# Nanobody design against a Staphylococcus equorum DUF5776 domain-containing protein

Target sequence: MTADKAFVTEINLNKIEGYVSHIPKSVEVIKKCKLYETISFNNDPIKTLKPGMTLDIVDLAFTDKLTPRLKTSDGYYLTANEKFVDIIN

Starting nanobody, numbered sequentially along the chain: QVQLQESGGGLVQPGGSLRLSCAASGRSISDYAASWFRQAPGKEREFVAVAGSDGGNAFYADSVQGRFTVSRDDAKNTVYLQMNSLKPEDTAVYYCAIGPTFSIRGLAAYWGQGTQVTVSS

Structure prediction before any mutation:
Amino acid sequence: MTADKAFVTEINLNKIEGYVSHIPKSVEVIKKCKLYETISFNNDPIKTLKPGMTLDIVDLAFTDKLTPRLKTSDGYYLTANEKFVDIIN
Amino acid sequence: QVQLQESGGGLVQPGGSLRLSCAASGRSISDYAASWFRQAPGKEREFVAVAGSDGGNAFYADSVQGRFTVSRDDAKNTVYLQMNSLKPEDTAVYYCAIGPTFSIRGLAAYWGQGTQVTVSS
Repeated sequence: MTADKAFVTEINLNKIEGYVSHIPKSVEVIKKCKLYETISFNNDPIKTLKPGMTLDIVDLAFTDKLTPRLKTSDGYYLTANEKFVDIIN
Repeated sequence: QVQLQESGGGLVQPGGSLRLSCAASGRSISDYAASWFRQAPGKEREFVAVAGSDGGNAFYADSVQGRFTVSRDDAKNTVYLQMNSLKPEDTAVYYCAIGPTFSIRGLAAYWGQGTQVTVSS
């Protein structure tokens, strides 16, 4: 039973709605959020980010459960959710 | 420490189907994202599909959306790519990758050696 189900995991996620979908050069914070040392956000944040702040981005990375995260040039992580960030280029 | 072996590639006519497999050894893939990339001659390697460790999420490149399905069988330590409605543009070496994170740039921790898919009439 489980073997047949394990061969058919079709996830029809045509898009990552509401998230940044490519690696931007930088982003602007548009809603208060946090900056973290780890991609999982499992430690205390290192900084609160206020609207208007900008960050240089080097990667769009994903947790093992595929939550997207932006990686800054300083090696930190923040949300890739478009409610909190806008792409600047 | 982790080794990945892709199989299932080959020559197929346009409109045809292939199913690629990626057998992992040395470590369970259950806590890892599992992904497929491809590289055509003279082009940069590009993202194709990724399956999350929880089995619920998957993302696809726009060029394969609706035609390809990524899946995994953690009990067999294997990742799959079902490729339907194949086009000549899908001709490439297909690579499996796993890691505790996934990056569209292909910064995964472990890579397979690739399997050739050729779509030609």

All structures and binding effects here were computed rather than measured, and may be mistaken.

## CDR2, with sites in CDR1 and CDR3

The first trial, N57Q, gave a predicted affinity similar to that of the starting design. The binder's Asn57, in CDR2, had hydrogen-bonded to the backbone of target Lys65 and rested against target Leu66. The longer glutamine kept only the Leu66 contact in a shifted pose, suggesting that the hydrogen bond contributed little. Asn57 was retained.

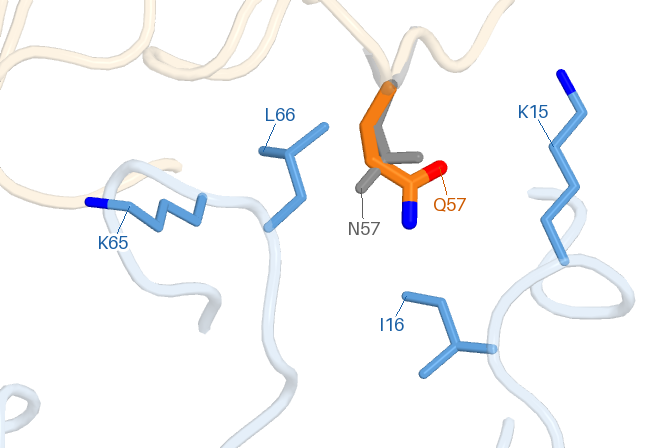
N57Q, with the old side chain in gray, the new one in orange, and target Lys15, Ile16, Lys65 and Leu66 in blue. Dashes in these pictures mark polar contacts in a single prediction; only those that persist from model to model count as bonds in the text.

The computed verdict on N57M was essentially unchanged binding. Methionine also gave up the hydrogen bond, but reached the target's Ile16 as well as Leu66. The added hydrophobic contact brought no clear advantage, and the substitution was not kept.

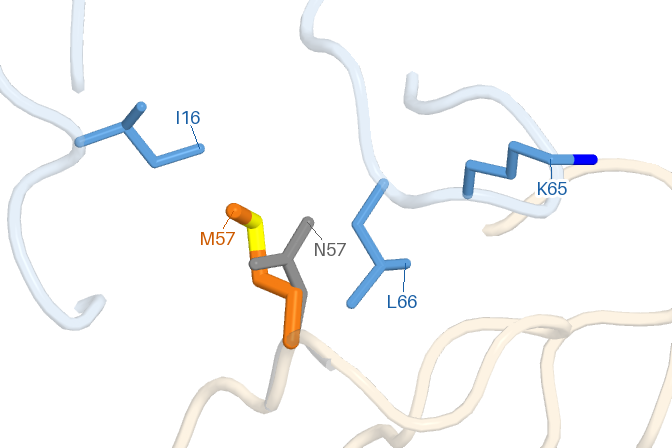
N57M beside target Ile16, Lys65 and Leu66.

A58S had no appreciable effect on predicted affinity. Alanine and serine both merely grazed target Leu66 from this CDR2 position. Although the binder's framework residue Phe47 gained a contact with target Ile11, the starting design remained the best design so far.

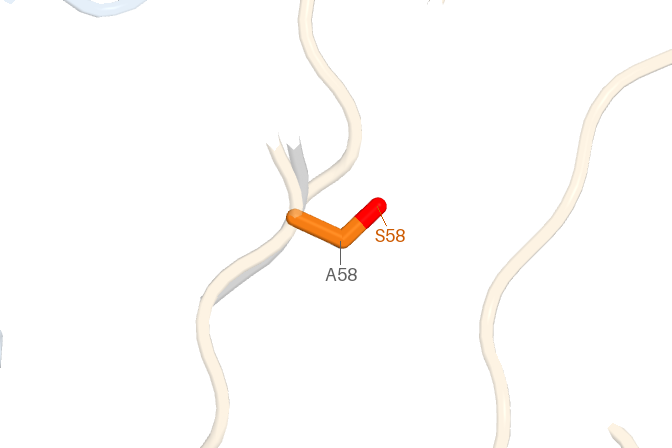
A58S, with no target residue near enough to be drawn.

For complex formation, Y32G made little difference in the model. Tyr32, in CDR1, had only brushed target Asp64, as did glycine. The pose shifted, and the binder's Ile104 gained packing and a backbone hydrogen bond with target Leu60. The ring appeared dispensable, but its removal was not carried forward.

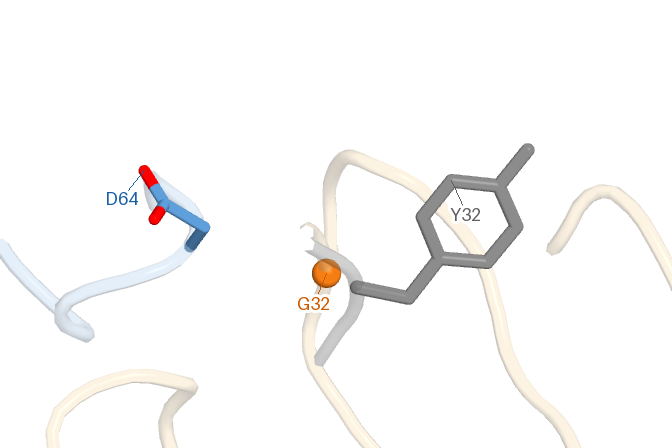
Y32G beside target Asp64.

Variant F102W had much the same predicted affinity as the starting design and was set aside. Phe102, in CDR3, had packed against target Phe62 and hydrogen-bonded to it backbone to backbone. Tryptophan kept both interactions and also reached target Ile11. The pose moved, adding contacts from other binder residues to the target's Ile11, Leu60 and Ala61. There seemed to be room for a larger aromatic ring, though no reward for it.

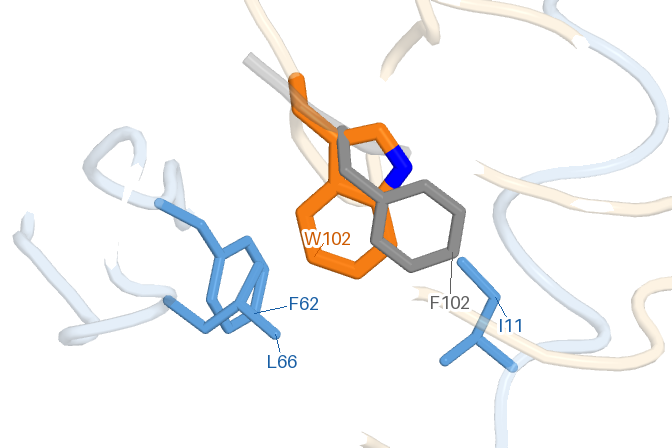
F102W with target Ile11, Phe62 and Leu66.

The verdict on G56V was that modelled binding stayed about the same. Neither glycine nor valine made steady contact with the target from this part of CDR2, so the extra hydrophobic surface apparently had no partner. Gly56 stayed.

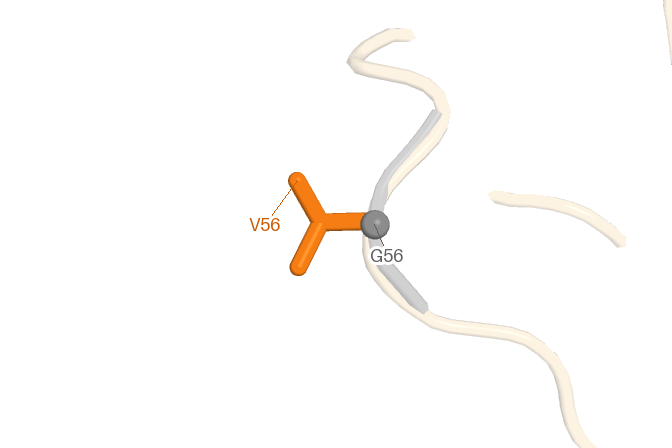
A close view of G56V, with no target residue in range.

## The C-terminal side of CDR3

The predicted effect of A108R on affinity was beneficial, and this variant became the best design so far. Ala108 had made no lasting target contact, whereas the long arginine side chain lay against target Lys5. As both are positively charged, reach seems a likelier explanation than attraction between the two.

The pose also shifted. The binder's Phe47 and Phe102 settled onto target Ile11, and its Ser103 onto target Ala61. Meanwhile, binder Pro100 lost its backbone interaction with target Asp64, and binder Thr101 left target Ile39. The benefit may have come from this wider rearrangement.

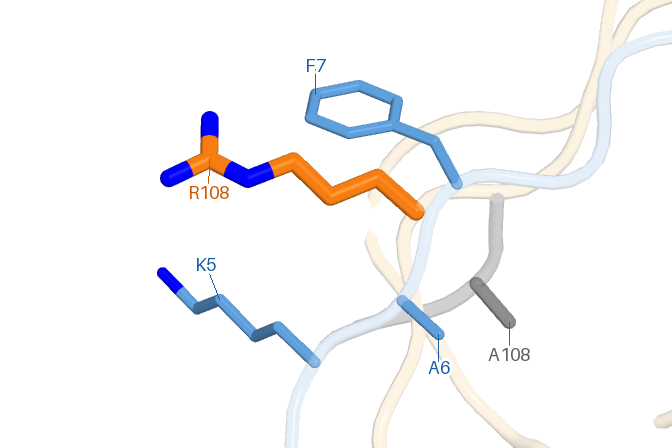
A108R with target Lys5, Ala6 and Phe7.

R105K was expected to make no real difference to complex formation, and was not adopted. Like arginine, lysine packed against the target's Ile23 and Asp59 and hydrogen-bonded to Asp59 through its own backbone. It lost arginine's hydrogen bond to the backbone of target Val58, suggesting that either long, basic side chain could serve here.

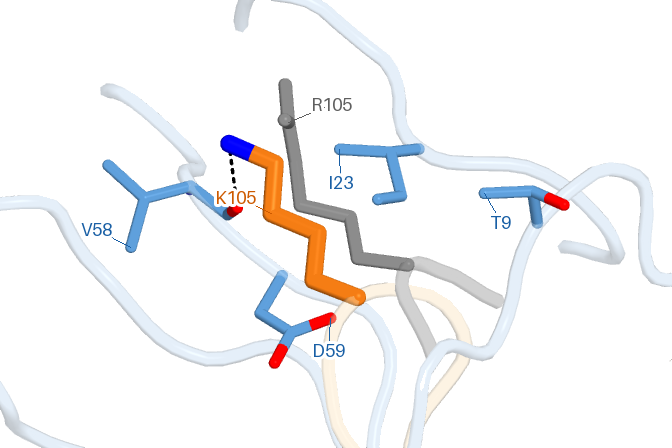
R105K with target Thr9, Ile23, Val58 and Asp59.

Variant A109P had far lower predicted affinity than the best design so far and was dropped. Ala109 had only skimmed the target's Asp4 and Lys5, yet with proline no reliable bound pose emerged. Those faint contacts did not explain the loss. Proline restricts the backbone and removes its amide hydrogen, either of which might have disturbed the end of CDR3.

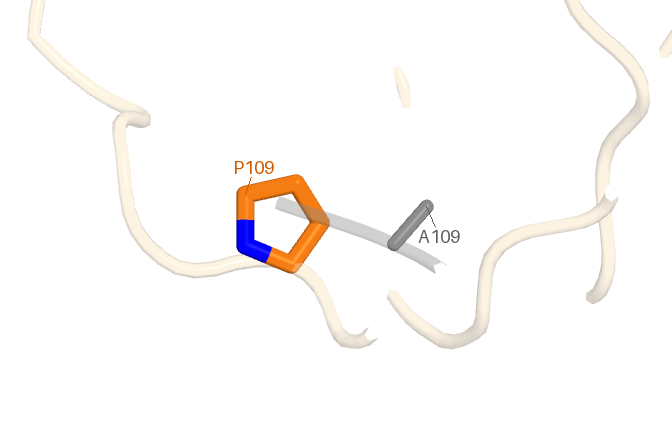
A109P, shown without any nearby target residue.

## CDR2 and the start of CDR3

The computed verdict on S53Y was greatly reduced binding, so Ser53 stayed. This CDR2 serine had fitted closely against target Asp64, hydrogen-bonding to both its backbone and its side chain. The tyrosine variant could not be placed on the target with confidence. Tyrosine also has a hydroxyl, but carries it beyond a bulky ring, probably too far out to rebuild that compact network.

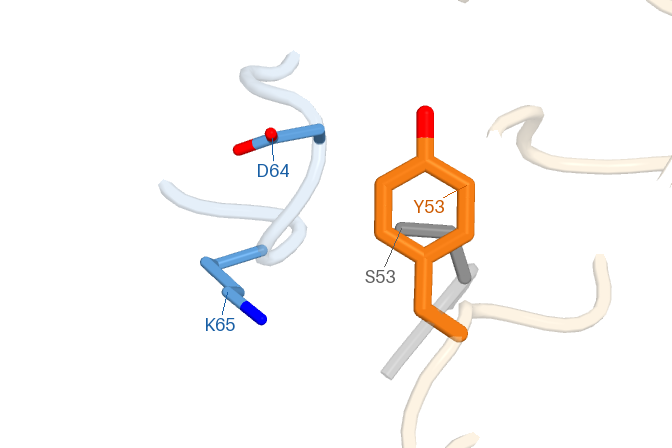
S53Y beside target Asp64 and Lys65.

F59Y had a beneficial effect on predicted affinity and was carried forward. Phe59, in CDR2, had occupied a hydrophobic patch formed by the target's Leu13, Ile16, Phe62 and Leu66. Tyrosine preserved all of that packing and added a hydrogen bond to the backbone of Leu66. The likely advantage was that the ring was already in place, with a polar partner within reach of its edge. Elsewhere, binder Ile104 picked up a contact with target Glu10.

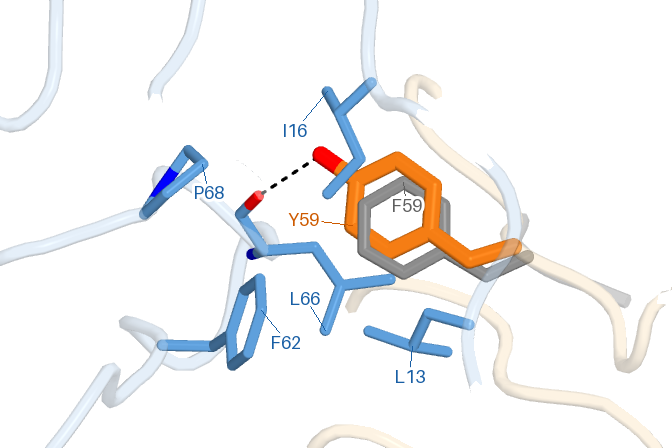
F59Y among target Leu13, Ile16, Phe62, Leu66 and Pro68.

The modelled consequence of P100S for complex formation was a loss, and proline was kept. By this stage Pro100 had no steady target contact, and serine made none either, so the contacts offered no explanation. Proline's rigidity may have helped to shape CDR3.

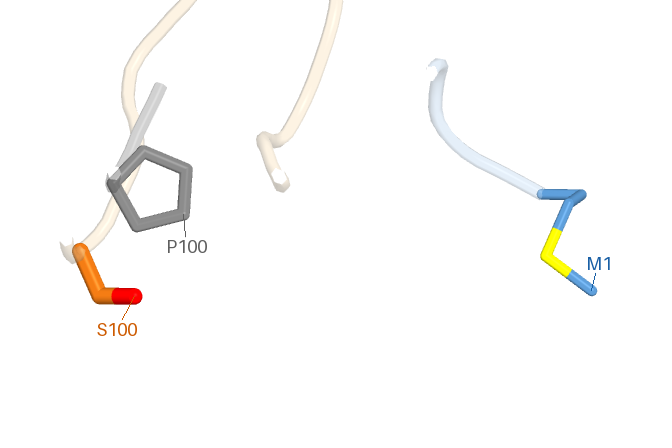
P100S with target Met1.

Variant G52V fell far below the best design so far in predicted affinity and was discarded. Gly52 had sat in glancing contact with the target's Asp64, Lys65 and Leu66, and valine left no trustworthy pose. A branched side chain may have crowded this close approach, or changed the backbone that positioned the binder's neighbouring Ser53.

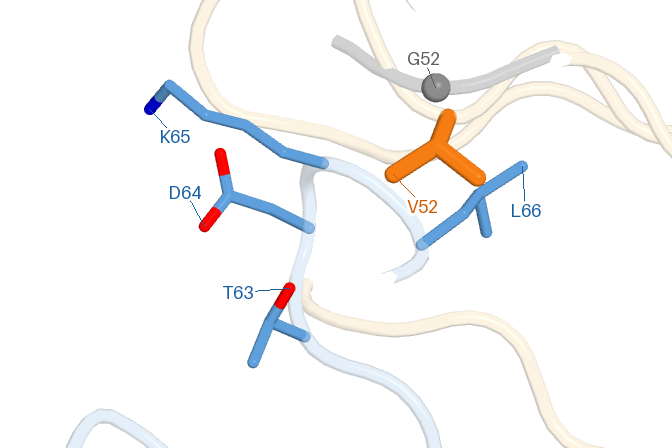
G52V overlaid on the earlier pose, with target Thr63, Asp64, Lys65 and Leu66.

## The middle of CDR3, and CDR1

The verdict on I104L was improved binding in the model, making this the best design so far. Ile104 had packed against the target's Glu10, Leu13, Ile23, Leu60 and Phe62, with backbone hydrogen bonds to target Ile11 and Leu60. Leucine kept those bonds and most of the packing, exchanging Glu10 for the target's Ile11 and His22. Next door, binder Arg105 gained a backbone hydrogen bond with target Thr9. Leucine and isoleucine are the same size, so shape was the probable cause: branching farther from the backbone seemed to fill this pocket better.

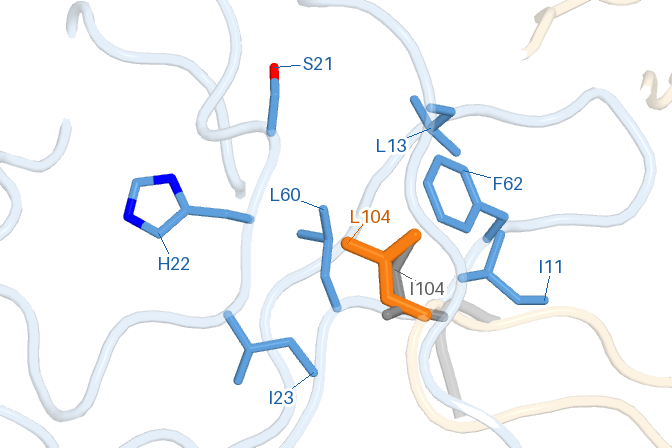
I104L among target Ile11, Leu13, His22, Ile23, Leu60 and Phe62.

The expected effect of L104V on affinity was detrimental, and leucine remained. Valine held the backbone bonds and touched the target's Glu10, Ile23 and Leu60, but no longer packed against its Ile11, Leu13, His22 or Phe62. Binder Arg105 also lost its bond to target Thr9, binder Arg45 its contact with target Phe7, and binder Arg108 a salt bridge it had by then formed with target Asp4. Valine was probably too short for the pocket.

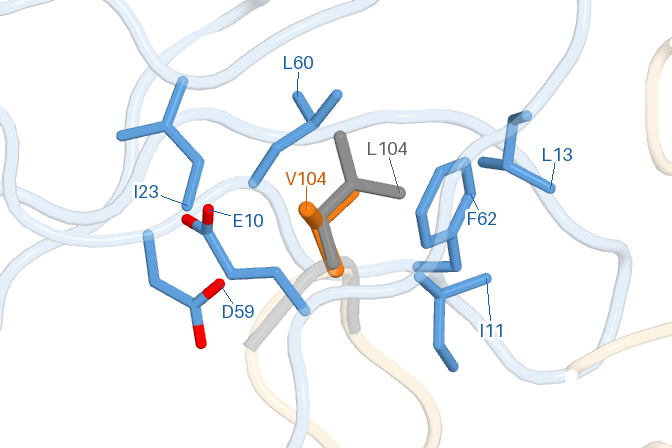
L104V among target Glu10, Ile11, Leu13, Ile23, Leu60 and Phe62.

For complex formation, F102K meant a large predicted loss, and it was rejected. Phe102 had lain against the target's Ile11 and Phe62, while the lysine variant yielded no dependable model of the complex. Replacing a ring with a charged chain on this hydrophobic surface was the likely cost.

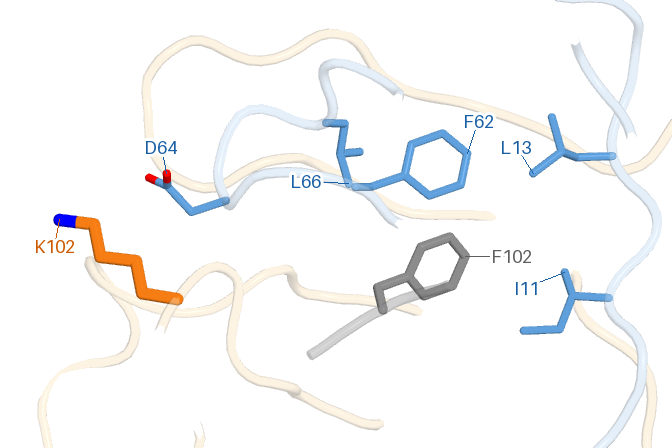
F102K overlaid on the earlier pose, with target Ile11, Leu13, Phe62, Asp64 and Leu66.

Variant F102L had lower predicted affinity than the best design so far and was not kept. Leucine maintained the packing and backbone bond with target Phe62 but lost target Ile11, as did the binder's Phe37. Around the target's Asp64 to Leu66, the binder gained packing while losing hydrogen bonds. Hydrophobicity alone apparently could not replace the reach of the ring.

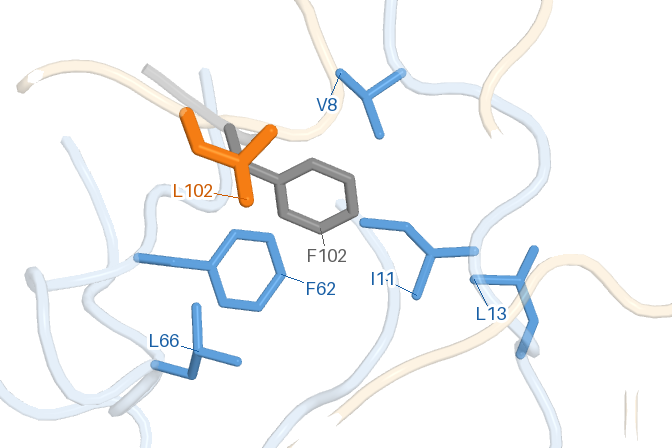
F102L with target Val8, Ile11, Leu13, Phe62 and Leu66.

The computed verdict on A33L was improved binding, and the substitution was retained. Ala33, in CDR1, had scarcely reached the target's Asp64 and Leu66, whereas leucine packed against both. Binder Asn57 also gained packing against Leu66, although it and binder Asp54 lost some hydrogen bonds to the target's Lys65–Leu66 stretch. Filling the gap with a larger nonpolar side chain seemed to outweigh those losses.

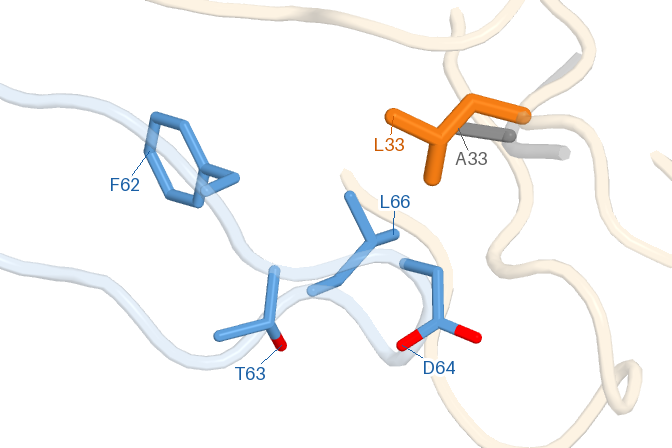
A33L with target Phe62, Thr63, Asp64 and Leu66.

The effect of F102I on predicted affinity was strongly detrimental, so Phe102 stayed. Isoleucine kept the backbone bond with target Phe62 but packed against neither that residue nor target Ile11. In the shifted pose, binder Leu33 and Val50 met Phe62 instead, and binder Tyr60 gained a backbone bond with target Asn14. However, the binder's Phe37 lost the target's Phe7 and Ile11, and binder Arg45 also left Phe7. Branching close to the backbone probably made isoleucine a poorer stand-in for the ring than leucine.

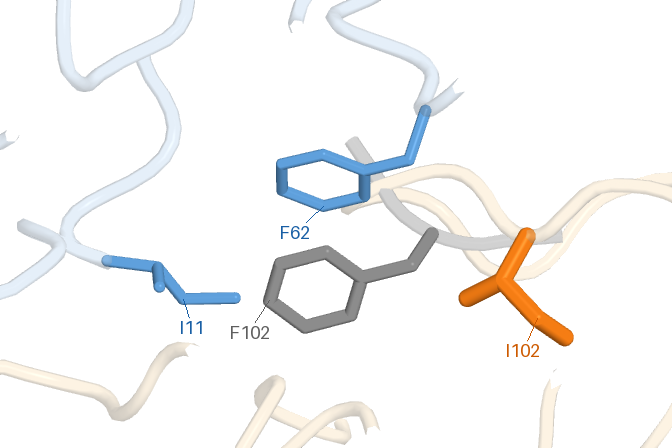
F102I beside target Ile11 and Phe62.

## The interface as a whole

The best design overall combined A33L, F59Y, I104L and A108R. It was predicted to bind far better than the starting design, and its interface was modelled with confidence.

Final nanobody: QVQLQESGGGLVQPGGSLRLSCAASGRSISDYLASWFRQAPGKEREFVAVAGSDGGNAYYADSVQGRFTVSRDDAKNTVYLQMNSLKPEDTAVYYCAIGPTFSLRGLRAYWGQGTQVTVSS

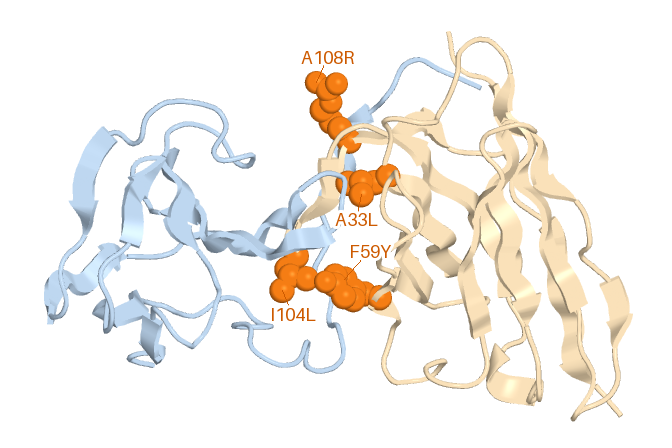
The final complex, with the target in pale blue, the binder in pale orange and the substituted side chains as orange spheres.

The predictions favored a binder that covered the target's hydrophobic surface around Ile11, Leu13, Phe62 and Leu66 with closely fitting side chains. On the binder, that meant an aromatic ring at 102, leucine rather than isoleucine or valine at 104, leucine over alanine at 33, and tyrosine at 59 for both packing and a hydrogen bond. Framework residues Phe37, Arg45, Phe47 and Trp111 extended the modelled interface across the target's Phe7, Ile11 and Leu13, though none was varied.

Around this core, the predictions favored a small serine at binder position 53 against target Asp64, arginine at 108 near target Asp4, and either arginine or lysine at 105. CDR3 also made backbone hydrogen bonds along the target's Lys5 to Ile11 segment and with its Leu60 and Phe62, so loop shape probably mattered too. Binder positions 32, 56, 57 and 58 tolerated the substitutions tried, without benefit. The changes to avoid, by these predictions, were added bulk at 52 or 53, a charged or aliphatic residue at 102, a shorter side chain at 104, loss of proline at 100, and a new proline at 109.